Engineer: The binder covers a helical surface on an HTH araC/xylS-type domain-containing protein from Paenibacillus. What is that surface like? Here are the two starting sequences, with residues numbered sequentially along each chain.
Target: MIDLRRKKASHQLKNAHEQITSNVRTYIQEHLAEGISLQMIADHVGLHPVYLSKVYKTVTRETIGDYLYSLRMKRASYLLLNSDLKIADVSKELGFLAPPHFIKIFKKHFGCTPQEFRTR
Starting nanobody: QVQLQESGGGLVQAGGSLRLSCAASGRTSIINMMGWFRQAPGTEREFVAAIEWDDGSTYYADSVKGRFTISIDKAKNTVYLQMNSLKPEDTAVYYCAAQVVTGDSLRSLYWGQGTQVTVSS

Analyst: It is mostly nonpolar, in two patches. One is the target's L97, A98, P99 and P100, with H101 beside them. The nanobody meets it with M33 in CDR1, framework F37 and F47, Y59 in CDR2, and Q99 and L109 in CDR3. The other is the target's L38, I64, G65 and L68, covered by the middle of CDR3, mainly D104, S105 and L106. All of this, poses and effects on binding alike, comes out of a structure prediction model; none of it has been measured in a laboratory.

Engineer: The starting design is the first parent. Round one combines G35D in CDR1 with S105L in CDR3. What happens?

Analyst: The pair is predicted to impair binding, so the parent stays. In the parent, the binder's G35 only grazes the target's L97, while S105 sits against the target's G65. With both mutations, the model finds no reliable placement. One possible reason is size: leucine is much bulkier than serine where the binder runs close to G65. The two mutations aren't separated, so neither can be blamed alone.

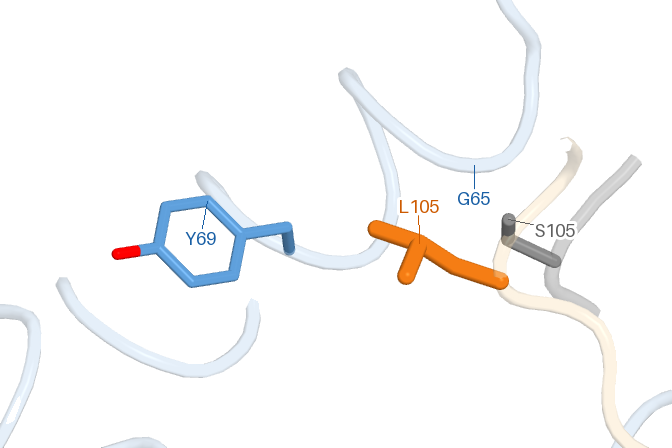
Close-up of S105L, with the old side chain gray, the new one orange, and the target's G65 and Y69 blue. Throughout, dashed lines are the polar contacts of just the one model drawn; the text counts only contacts that most of the models share.

Engineer: Next, on the same parent, G35Q in CDR1 with Y59R in CDR2.

Analyst: Binding is again predicted to be impaired, and the parent is unchanged. Y59 lays its aromatic ring over the target's A98 and P100, and that contact is no longer reliably placed. Arginine has no ring to offer those nonpolar residues, which may be part of the problem, though G35Q could contribute too.

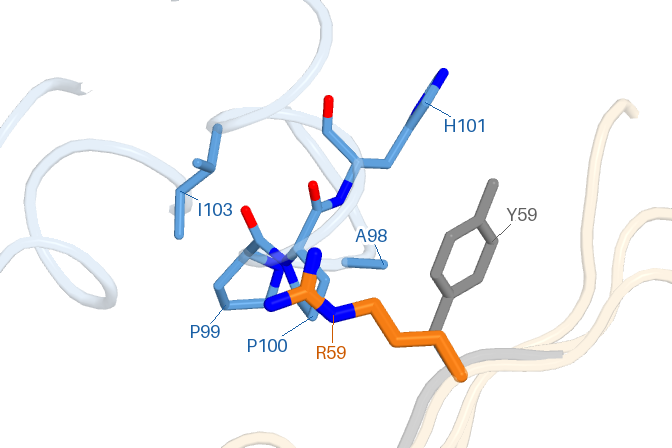
Close-up of Y59R, laid onto the earlier design's pose, with the target's A98, P99, P100, H101 and I103.

Engineer: Round three makes a smaller change at one position and a larger one at the other: G35S and S105Y, both on the starting design.

Analyst: This pair, too, is predicted to impair binding. The contact between the binder's S105 and the target's G65 is not confidently replaced. Tyrosine is far larger than serine, so crowding is a reasonable guess, but G35S comes along with it.

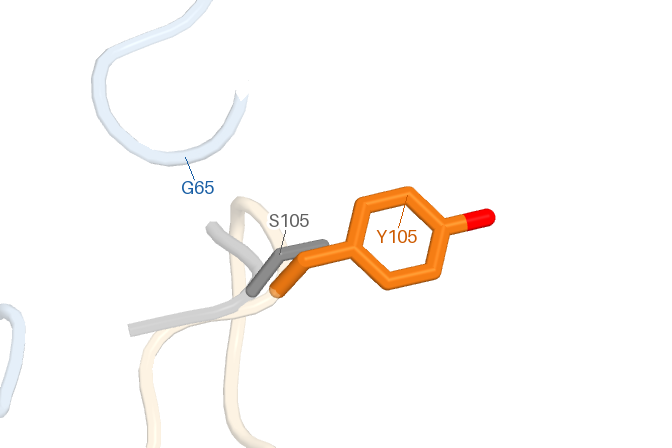
Close-up of S105Y beside the target's G65.

Engineer: Now M33R in CDR1 and Y59Q in CDR2. The parent is still the starting design?

Analyst: Yes, and it remains so, because the combination is predicted to impair binding. M33 covers the target's L97 and H101, and Y59 covers A98 and P100; neither replacement settles into a dependable position. Arginine may suit this area poorly because the target already carries a positive charge nearby, at K104. The round can't say how much each mutation matters.

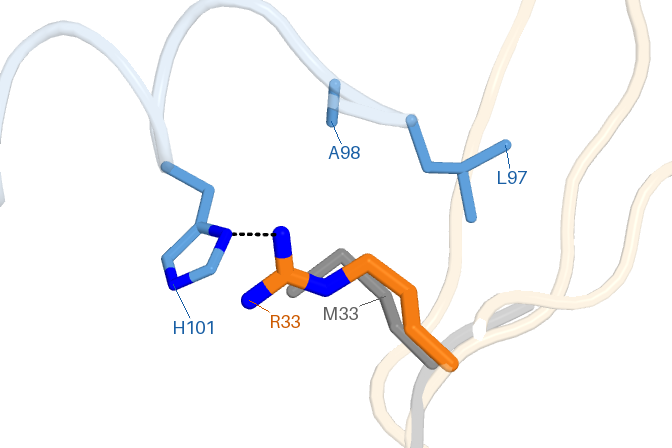
Close-up of M33R with the target's L97, A98 and H101.

Engineer: Round five puts G35Y in CDR1 and L106A in CDR3.

Analyst: Binding is predicted to be impaired, and the parent stands. L106 fills the second patch, touching the target's L38, I64, G65 and L68. Alanine is much smaller and probably leaves that nonpolar surface poorly covered. G35Y changes the other end of the interface at the same time, so the fault may be shared.

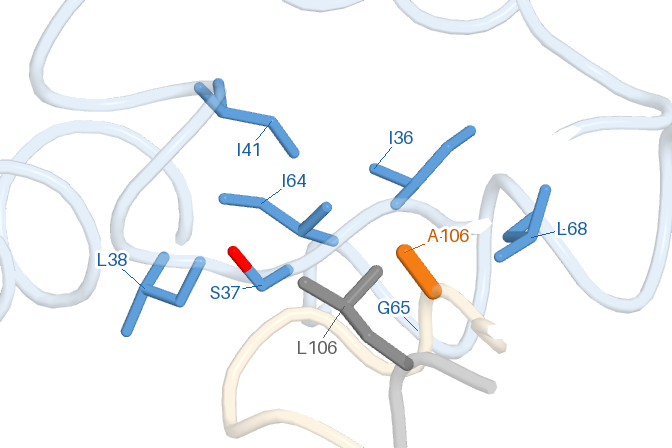
Close-up of L106A, laid onto the earlier design's pose, with the target's I36, S37, L38, I41, I64, G65 and L68.

Engineer: What about two valines in CDR3, D104V and S108V?

Analyst: Predicted binding is about the same, so the parent is kept. That is puzzling. D104 touches the target's L38 and shares a backbone-to-backbone H-bond with G65, while the side chain of S108 H-bonds to the backbone of I36. Neither valine is placed with confidence, and the contacts don't explain why the prediction holds level.

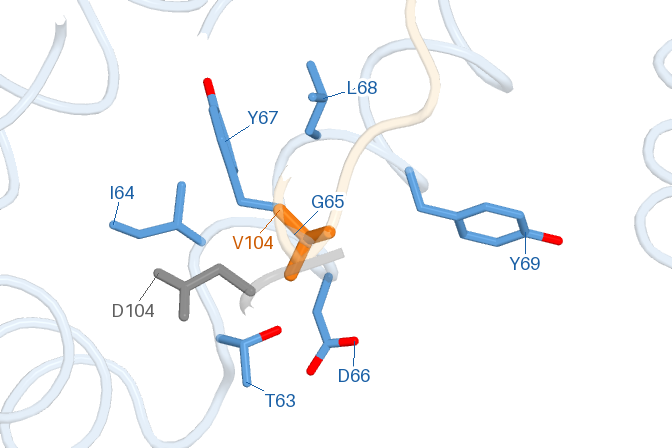
Close-up of D104V, laid onto the earlier design's pose, with the target's T63, I64, G65, D66, Y67, L68 and Y69.

Engineer: Round seven brings in two charges near the ends of CDR3: Q99E and L109K.

Analyst: Together they are predicted to improve binding by a large margin, and the double mutant becomes the parent. E99 and K109 both still cover the target's L97, as Q99 and L109 did. K109's side chain also H-bonds to the backbone of the target's A33. Lysine plausibly helps by adding a polar contact while its long carbon chain still covers the leucine. Elsewhere in CDR3, T102 now touches the target's S37, D104 reaches I64, and R107 gains a backbone-to-backbone H-bond with I36. The two mutations can't be credited separately.

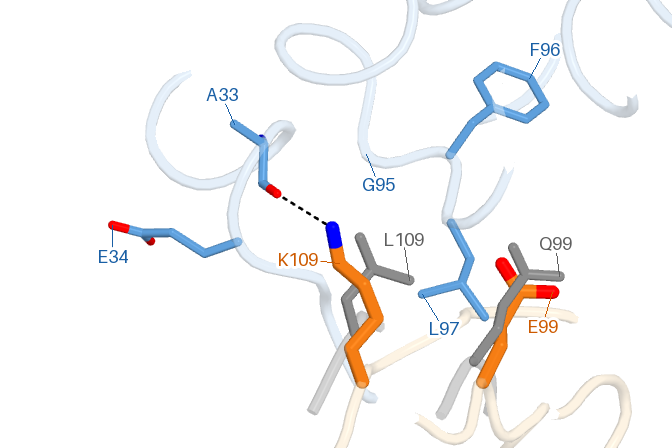
Close-up of Q99E and L109K with the target's A33, E34, G95, F96 and L97.

Engineer: On that new parent, two swaps that keep their charge: E52D in CDR2 and R107K in CDR3.

Analyst: No real change is predicted, and the parent stays. E52 forms a salt bridge with the target's K104, which the shorter aspartate no longer holds steadily. K107 keeps the backbone-to-backbone H-bond with I36, as a side-chain swap readily can. Why losing the salt bridge costs nothing overall isn't clear from the contacts.

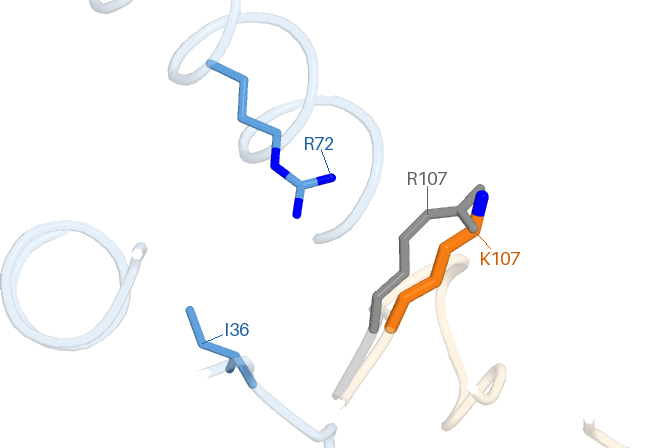
Close-up of R107K with the target's I36 and R72.

Engineer: Then Y59T in CDR2 with D104N in CDR3.

Analyst: This is predicted to impair binding severely. In this parent, Y59 touches the target's P100, H101 and K104 and also H-bonds to K104. D104 H-bonds to S53, touches I64 and keeps its backbone bond to G65. None of these contacts is reliably retained. Threonine is too small to stand in for the tyrosine ring, a likely contributor. The part played by D104N is unknown.

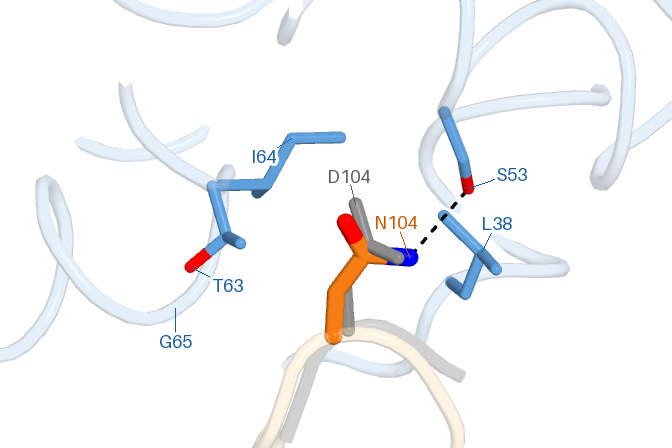
Close-up of D104N with the target's L38, S53, T63, I64 and G65.

Engineer: Does arginine do any better at 59 on this parent? Round ten is Y59R with T102Q in CDR3.

Analyst: No, the pair is predicted to impair binding by a wide margin, and the parent holds. Y59's contacts with the target's P100, H101 and K104 are lost from any confident pose. So are those of T102, which touches S37 and H-bonds to the backbone of L38. Loss of the aromatic ring is again a fair suspicion, with T102Q as a possible partner in the damage.

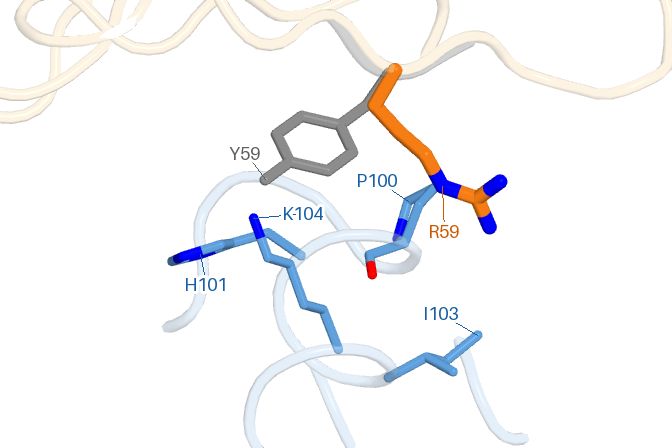
Close-up of Y59R, laid onto the earlier design's pose, with the target's P100, H101, I103 and K104.

Engineer: Two aromatics in CDR3 next: A98W and T102Y.

Analyst: They are predicted to impair binding heavily. The binder's A98 only brushes the target's L97, whereas T102 has the S37 and L38 contacts just described. The model can't place either new side chain dependably. Both are much larger than what they replace, so there may simply be no room, but which one does the harm is open.

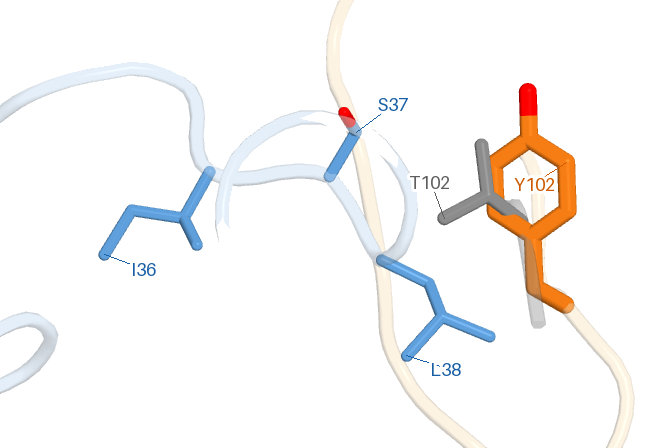
Close-up of T102Y with the target's I36, S37 and L38.

Engineer: Now the opposite direction, two glycines: T28G in CDR1 and S105G in CDR3.

Analyst: The pair is predicted to improve binding, and it becomes the parent. Position 28 has no steady contact with the target before or after, and position 105 grazes G65 in both cases. Around them, D104 now touches the target's S53 and framework W111 touches L97, while R107 loses its backbone bond to I36 and moves away from the like-charged R72. A small residue may suit the close approach at 105, but the contacts give only a partial explanation.

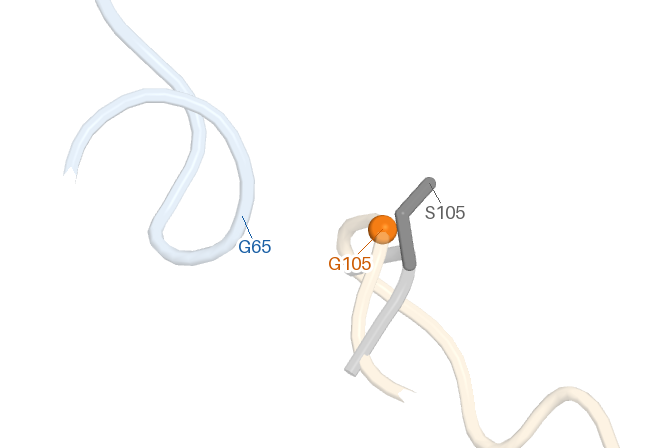
Close-up of S105G beside the target's G65.

Engineer: With those glycines in place, round thirteen is M33D in CDR1 and R107S in CDR3.

Analyst: Binding is predicted to improve again, and this becomes the parent. The binder shifts on the target. M33 touched L97 and H101; D33 touches P100 and H101, and its side chain H-bonds to the backbone of H101. S107 only skims I36 and Y69. Nearby, N32 gains an H-bond to H101 and A50 reaches P100, while Y59 gives up its H-bond to K104. The small, polar aspartate probably helps through its new bond at H101, though R107S may share the credit.

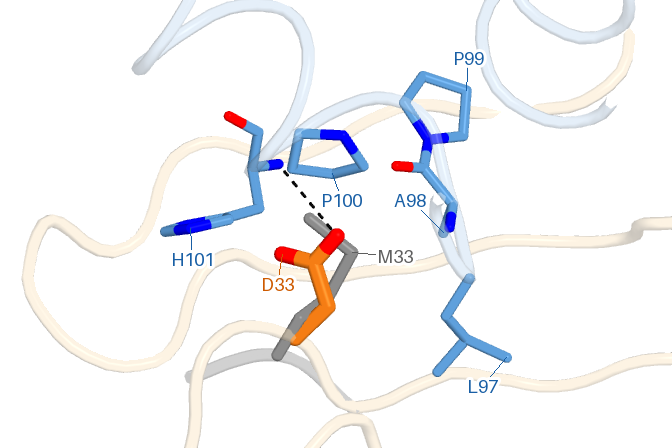
Close-up of M33D, with the old binder laid onto the new pose, and the target's L97, A98, P99, P100 and H101.

Engineer: Can CDR3 be trimmed further, with L106V and S107A?

Analyst: Predicted binding is essentially unchanged, so the parent is retained. V106 still covers the target's I36, S37, L38 and I64, though it loses L106's contact with G65. A107 touches the target as lightly as S107 did. Valine is a little smaller but just as nonpolar, which may be why it is tolerated.

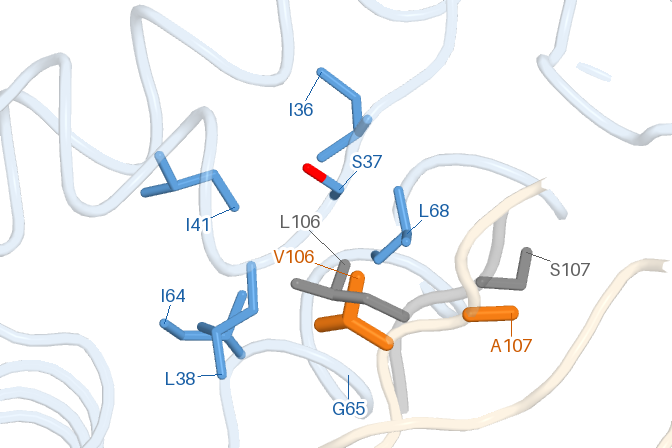
Close-up of L106V and S107A with the target's I36, S37, L38, I41, I64, G65 and L68.

Engineer: And D104L with G105I, side by side in CDR3?

Analyst: That is predicted to impair binding badly, and the parent stays. D104 touches the target's L38, H-bonds to S53, and through its backbone bonds to T63 and G65. G105 lies lightly against T63, G65 and Y69. With two bulky nonpolar residues, no trustworthy pose remains. Leucine can't make the aspartate's polar contact with S53, a likely loss, but isoleucine's added bulk may matter as much.

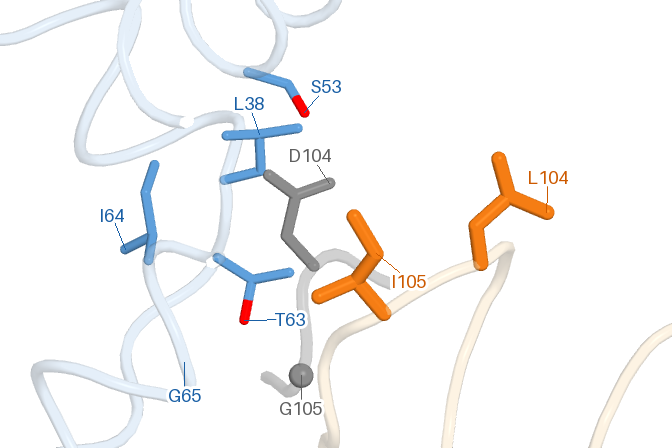
Close-up of D104L and G105I, laid onto the earlier design's pose, with the target's L38, S53, T63, I64 and G65.

Engineer: That was the last round. Which design is best overall?

Analyst: The parent from round thirteen, predicted to bind far better than the start. It carries T28G, M33D, Q99E, S105G, R107S and L109K.
Final nanobody: QVQLQESGGGLVQAGGSLRLSCAASGRGSIINDMGWFRQAPGTEREFVAAIEWDDGSTYYADSVKGRFTISIDKAKNTVYLQMNSLKPEDTAVYYCAAEVVTGDGLSSKYWGQGTQVTVSS

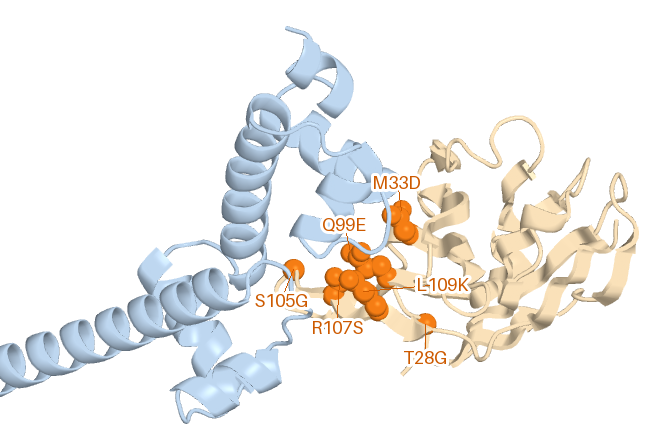
The whole final complex, with the target pale blue, the binder pale orange, and the side chains that differ from the start as orange spheres.

Engineer: So what does this target want from a binder?

Analyst: The predictions favor matching each patch with its own chemistry. Over the target's L97 to H101, they favor keeping an aromatic at Y59: arginine, glutamine and threonine all fare worse there, though always with a second mutation. At 33, a small acid that can bond to H101 looks better than arginine. E99 and K109 do well as a pair, covering L97 while making polar contacts with the target's backbone.

Over L38, I64 and G65, the predictions favor a nonpolar side chain at 106: leucine or valine serves, while alanine appears too small. At 105, glycine looks best and large residues are best avoided. D104 is worth keeping for its bonds to S53, T63 and G65, with some doubt, since valine made no difference in the starting design. T102 also looks worth keeping, as glutamine and tyrosine both came with heavy losses.

G35 is best left alone, since all four replacements sat in weaker pairs, none tested singly. Position 107 is more forgiving: lysine and alanine changed little, and serine is in the best design. The broad warning is against bulk where CDR3 runs close to the target, and against giving up the ring at 59.